A glycine on the face of a helix left a shallow hollow among the larger side chains of ergosterol biosynthetic protein 28 from Sordariomycetidae, the target of a 75-residue helical minibinder. Every structure and every change in binding described here was computed, and none was measured.

Target sequence: MDLLKEYLPSTEQGYLPVYLFFIGLVAIGNSAQNYFTLHYTRRIYNGRFVTNHSLPSQTERFDPEDSTSKLKPASSTGKDSEKARDQVTPLAARLFGTYTFMAGVVRMIACYQLENKGMYWLGIWTHVIAAVHFTSEWLGYGTIRFTGPQGFSFAAAYGGMLWMGMQYHYYVQQ

Starting binder: ELEELIKSGKGFYLFLAAQDLFQEIAFGGDPATALRDFIDFYNAAKTASLEDVPALYLELIRRREEEEEERRRRQ

Predicted starting complex, target first:
């Protein structure tokens, strides 16, 4: 308890620094967890996929860029449910962990330096990148199905982006 | 007591156990079970040697993985 108080940023100008400290720690913790287990990543990236049997056989022309045509989201009918797999491999979880570690480091540093224009923008960018990523995985690639557990990720990404965007001139000294 | 645990080198795994508690609360787990599991980890870590603490954390992770596998079988 007392150790945590020593590291918390000031709240004299508001609570945004504490928010960034918190989600920075969460990001760092999640990054470490992803090196131990797939569990937390699989709960977020819960989309399941099967082989796309309706595609024609591969032609003589090799196309290494056509990877998305080999898998399709699993049917809701359940016919392929036992064969359906998510796309969370051990490598995928570690890559996500590496990304979240970088985002966490940025947020932990920025929370103490919100008056600095560069640090504030870095904090914003960690939220923009997250929002773009989660939204594209949800609506574009189907690797995220919004079943409830994903709510915190979306709320933090968009909520933090909005909060920092609205309070930019309040915190940043020019 | 808590500060002594952190300084003893067990702090990394204590942090990871706290992160698990947060993840279960925030991402659709059972808060009561998550709290019980954290308390059990904390109490076990207090009396365990530093070299045994990673195994305590891996047991927590194994439990989470079993819960996820069971959930997937029901879908």

On the target, that glycine, Gly29, lay between a greasy patch (Phe22, Leu25, Val26, Phe152) and a more polar stretch (Gln33, His39, Tyr40, Arg43), with Phe36 nearby. The binder met this surface with its second and fourth helices. Mutations always refer to the binder, and each variant was compared with the working design, the best up to that point.

The first variant was Y13M+E24Q+A26I+E65T. The binder's Tyr13 and Ala26 had rested on target Phe36 and Phe152, Glu24 had bonded to target His39 and Arg43, and Glu65 to target Thr37. Computed binding fell sharply, and no reliable pose emerged. Lost polar bonds or crowding by isoleucine could have contributed, but the mutations could not be judged separately.

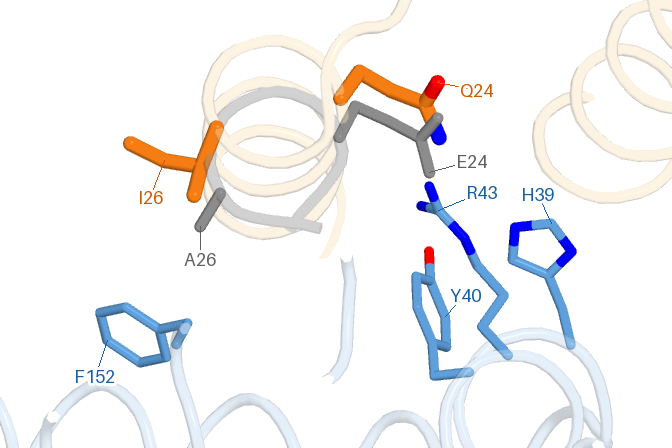
E24Q and A26I near target His39, Tyr40, Arg43 and Phe152, with old side chains gray, new ones orange and target residues blue. These views use one predicted model apiece and draw its polar contacts as dashes; the description keeps to bonds found in a majority of the models.

F15H+F22K+F27Y+R72E changed three phenylalanines, which had covered target Leu25 and Gly29, the Phe22 patch, and Arg43, Ile44 and Phe152, respectively, plus an arginine paired with target Asp86. Computed binding went down. The binder's His15 kept only Leu25, Lys22 grazed Val26, Tyr27 lay on Arg43 and Pro149, and Glu72 found no steady partner. Polar groups probably made poor covers for the greasy patch.

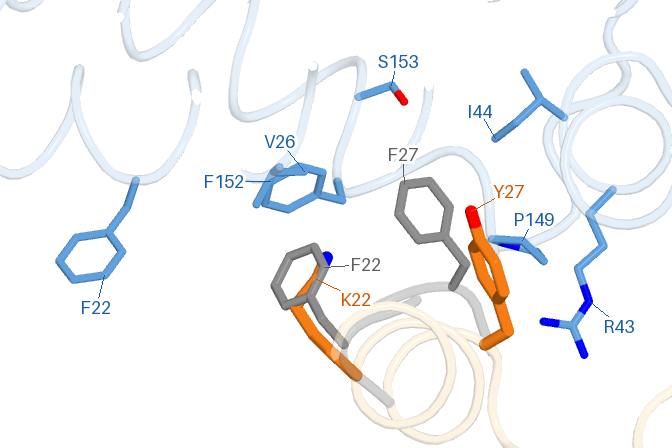
F27Y and F22K with target Phe22, Val26, Arg43, Pro149 and Phe152.

In F15D+E65F, the binder gave up the ring over target Leu25 and Gly29 and the hydrogen bond to target Thr37. The result was a steep drop in computed binding, with no dependable placement. Burying aspartate against a nonpolar surface would be costly, though the new phenylalanine may also have interfered.

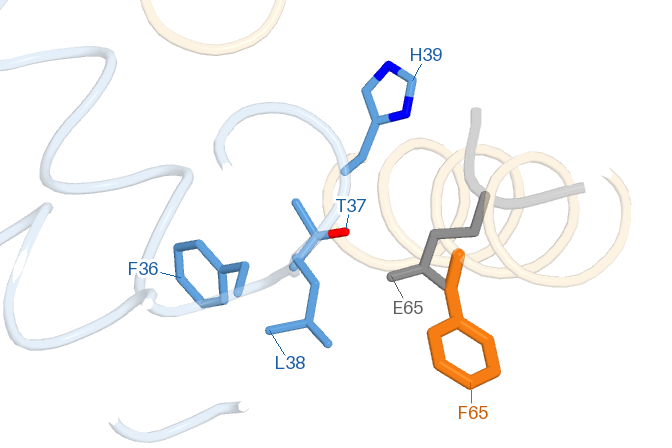
E65F beside target Phe36, Thr37, Leu38 and His39.

L16I+Q23F altered a leucine lying on target Phe36 and a glutamine that hydrogen-bonded to target Gln33 and lay against Tyr40. Computed binding declined. The isoleucine still reached Phe36, but the new ring turned toward target Val26 and Phe152, which the binder's Phe22 no longer touched. The rings may have competed for one patch.

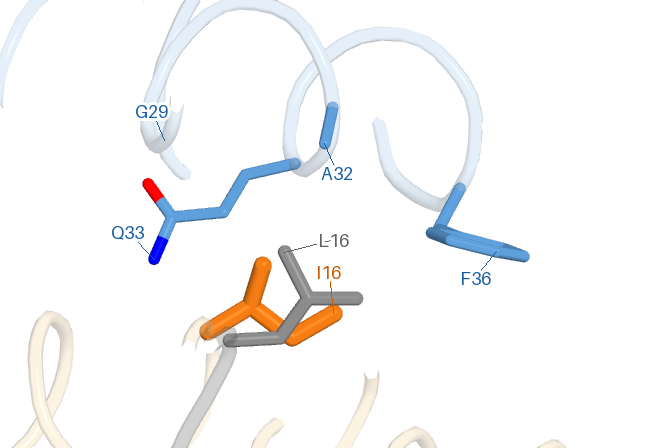
L16I with target Gly29, Ala32, Gln33 and Phe36.

Q19N+E68D shortened two side chains. The binder's Gln19 had lain over target Gly29 and bonded to the backbone of Val26, while Glu68 had engaged target His39 and Arg42. Computed binding rose, and this became the working design. Asparagine bonded to target Gln33, aspartate kept His39, and the backbone of binder Leu16 gained a bond to Gln33. Shorter side chains perhaps let the helices settle more comfortably.

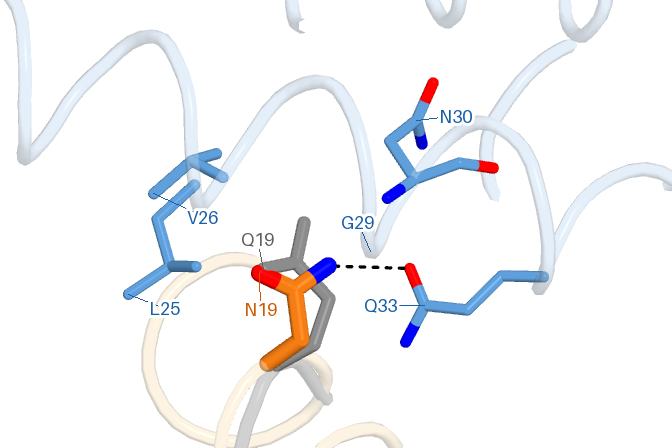
Q19N with target Val26, Gly29, Asn30 and Gln33.

Next came N19I+F27A+I61V, replacing that asparagine, the ring on target Arg43, Ile44 and Phe152, and an isoleucine on target Thr37 and Tyr40. Up went computed binding, and all three mutations were carried forward. The binder's Ile19 covered target Val26 and Gly29, Ala27 met Arg43 and Pro149, Val61 added His39, and Tyr57 now hydrogen-bonded to Gln33 and Tyr40. A nonpolar filling for the hollow, with less bulk elsewhere, plausibly improved the fit.

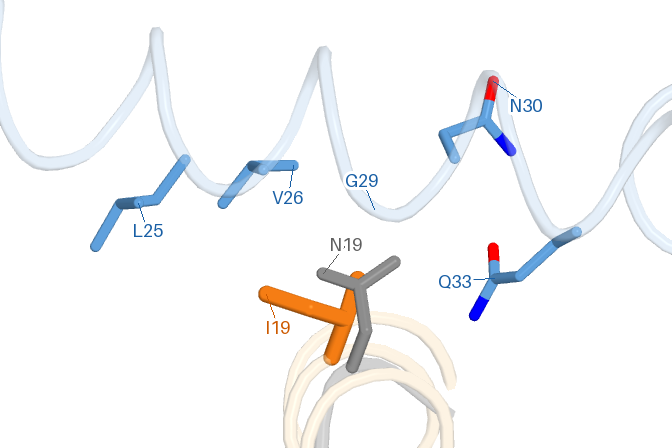
N19I with target Leu25, Val26, Gly29 and Gln33.

L16K+D20L+Q23D+A26S ran along the second helix. The leucine had covered target Gly29, Gln33 and Phe36, the aspartate and glutamine had bonded to target Tyr40 and Gln33, respectively, and the alanine had brushed Phe152. Computed binding collapsed, leaving no trustworthy pose. Putting charge at a packed position while removing a hydrogen-bonding partner probably mismatched the surfaces.

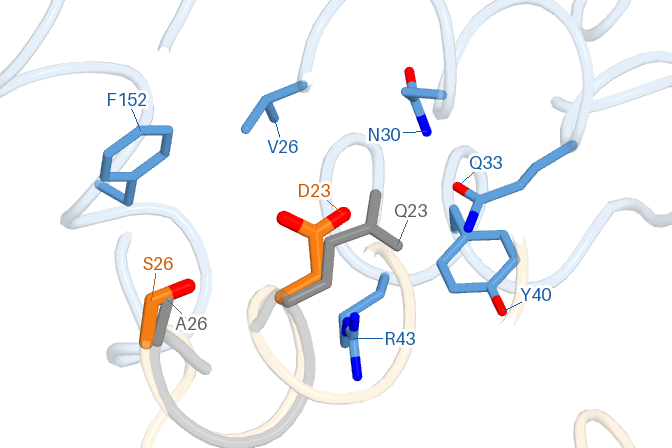
Q23D and A26S, laid onto the earlier design's pose, near target Gln33, Tyr40, Arg43 and Phe152.

F15Y+Q23H+E24A+Y57W affected the ring over target Leu25, Ile28 and Gly29, the salt bridge to target Arg43, and the glutamine and tyrosine bonded to target Gln33. A large fall in computed binding followed. The binder's Tyr15 bonded to the Gly29 backbone but left Leu25 and Ile28, and Ala24 had no steady contact. Its His23 and Trp57 both touched target Tyr40, but neither bonded to Gln33, a loss that may have mattered.

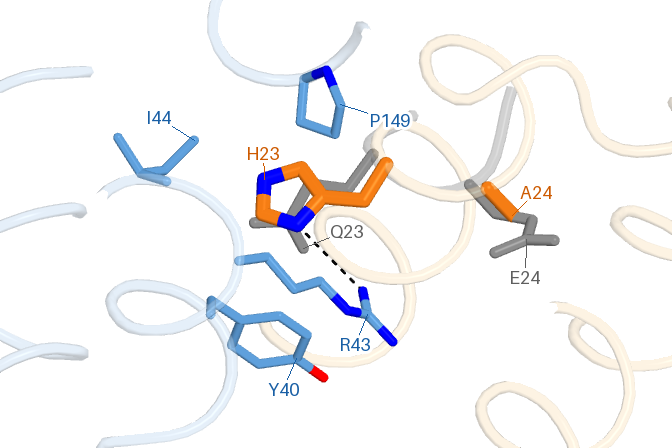
Q23H and E24A, with the old binder laid onto the new pose, near target Tyr40, Arg43, Ile44 and Pro149.

Q23F+A27P replaced the same glutamine and the alanine against target Arg43 and Pro149. Computed binding went down. Phenylalanine reached target Val26, Asn30 and Tyr40 without bonding to Gln33, and proline only skimmed Gly148 and Pro149. Lacking a backbone amide hydrogen, proline may also have disturbed the helix.

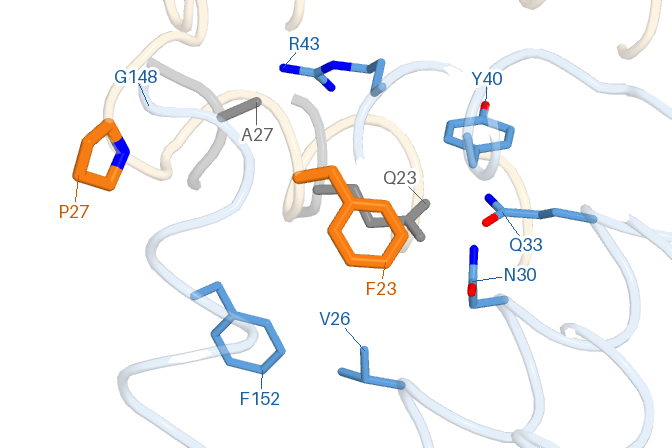
Q23F and A27P with target Val26, Asn30, Gln33, Tyr40 and Gly148.

Q23R+R64E+D68P combined another change to that glutamine with changes to an arginine on target His39 and an aspartate by then paired with target Arg43. Computed binding dropped steeply. The binder's Arg23 bonded to target Asn30 but sat near the like charge of Arg43, while Glu64 made only glancing contact and Pro68 none that lasted. Trading attraction for repulsion was a likely cost, as was proline within a helix.

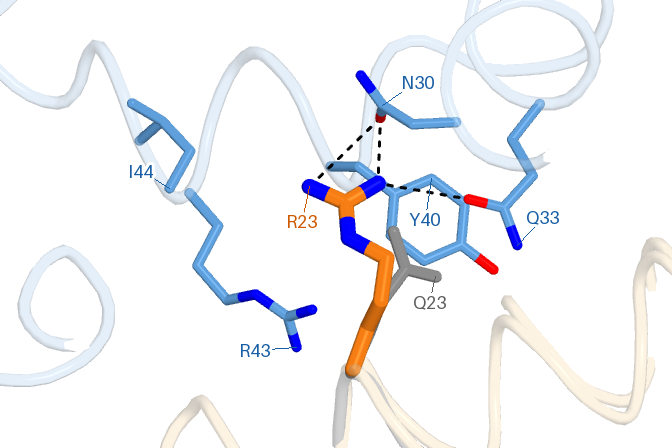
Q23R with target Asn30, Gln33, Tyr40 and Arg43.

I19V+E65Q trimmed the isoleucine over target Val26 and Gly29 and neutralized a glutamate resting on target His39. Computed binding held about level, and the working design stayed. Both replacements kept those contacts, suggesting that valine could also fill the hollow and that the glutamate's charge was dispensable.

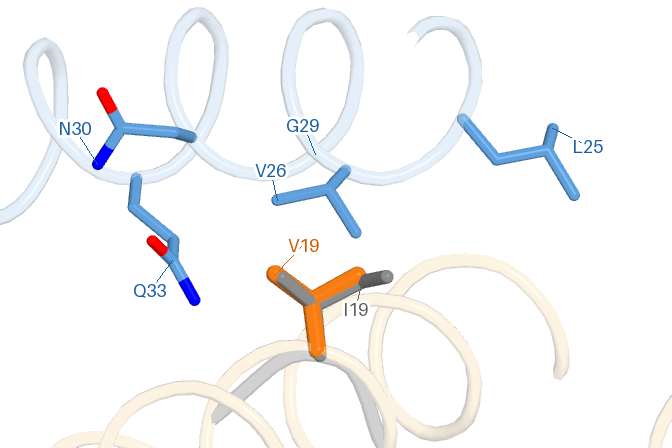
I19V with target Leu25, Val26, Gly29 and Gln33.

Of the residues changed in E1G+E24A+I39E+R63K, only the binder's Glu24 had steadily touched the target, through its salt bridge to Arg43. Computed binding went up, and the set was kept. Alanine scarcely reached Arg43 and the others remained off the interface, so the contacts did not explain the gain. That salt bridge, at least, appeared unnecessary.

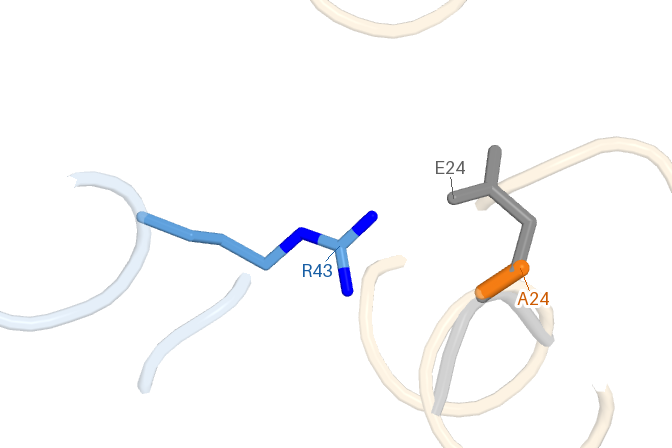
E24A beside target Arg43.

A27L+L58F enlarged the residue against target Arg43 and Pro149 and another on target Phe36. Computed binding fell a long way. Both kept their partners, but the binder's Tyr57 lost its bond to target Gln33, and its Arg71 came near target Arg43. The added bulk may have shifted the helices.

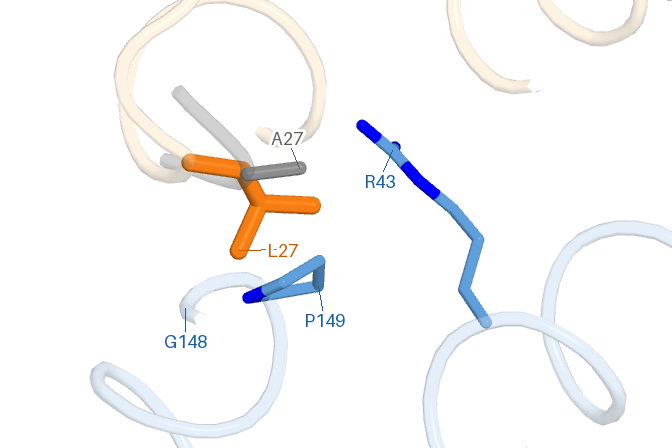
A27L with target Arg43, Gly148 and Pro149.

R36Q+R72E removed two binder arginines, neither in steady contact with the target. Computed binding was essentially unchanged, and the variant was set aside. The replacements also stayed clear, consistent with charge mattering little at these positions.

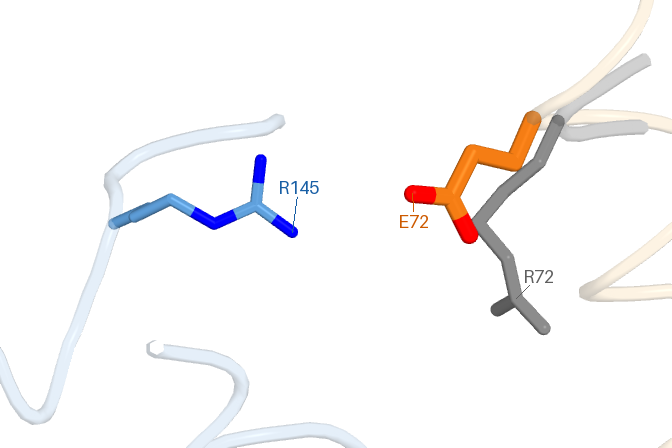
R72E with target Arg145.

I19W+L58I+V61K changed the isoleucine in the hollow, the leucine on target Phe36, and the valine against target Thr37, His39 and Tyr40. Computed binding plunged, and no convincing pose was found. Tryptophan was probably too large for the hollow, although lysine at a packed position could also have been responsible.

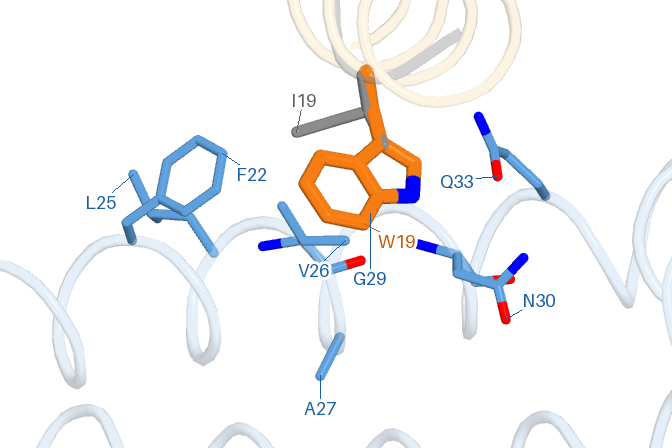
I19W, laid onto the earlier design's pose, among target Leu25, Val26, Gly29, Asn30 and Gln33.

F22I+Q23Y exchanged the ring on target Phe22, Val26 and Phe152 and the glutamine bonded to target Gln33. Computed binding decreased. Isoleucine retained only Phe22, while tyrosine spread over target Val26, Asn30, Tyr40 and Phe152. That broader packing apparently did not repay the lost ring and Gln33 bond.

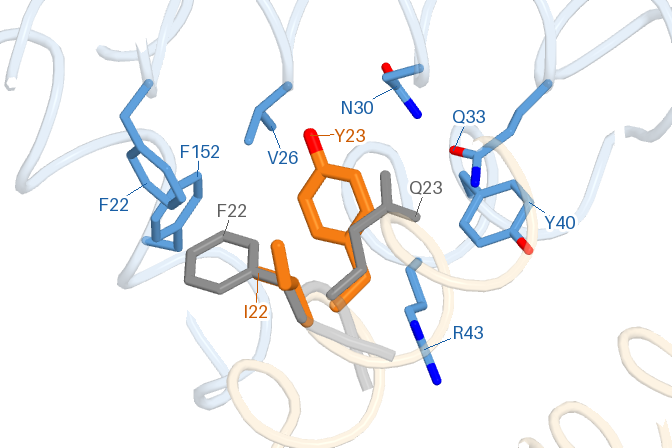
Q23Y and F22I with target Phe22, Val26, Gln33, Tyr40 and Phe152.

The best design overall therefore carried E1G+Q19I+E24A+F27A+I39E+I61V+R63K+E68D. Its computed binding lay far above that of the start, and its interface was modelled with confidence.

Final binder: GLEELIKSGKGFYLFLAAIDLFQAIAAGGDPATALRDFEDFYNAAKTASLEDVPALYLELVRKREEEDEERRRRQ

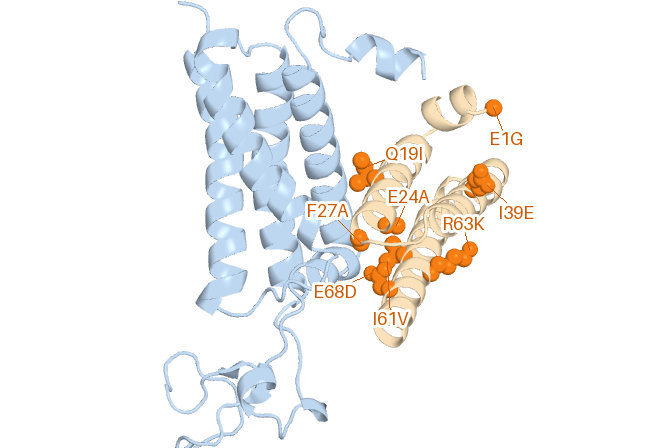
The final complex, with the target pale blue, the binder pale orange and side chains differing from the start as orange spheres.

Although mutations were only ever tried in groups, the predictions favored a consistent pattern. The target's hollow at Val26 and Gly29 suited isoleucine or valine at binder position 19, flanked by phenylalanines at 15 and 22 on the greasy patch. Target Phe36 was covered by the binder's Phe12, Tyr13, Leu16 and Leu58. Target Gln33 and Tyr40 took hydrogen bonds from binder Asp20, Gln23 and Tyr57, and every variant replacing that glutamine lost computed binding. Compact residues were favored at binder positions 27 and 61, with Asp68 facing target Arg43. The predictions argued against charge at the packed nonpolar positions, large side chains at 19, 27 or 58, proline in the contacting helices, and positive charge beside target Arg43.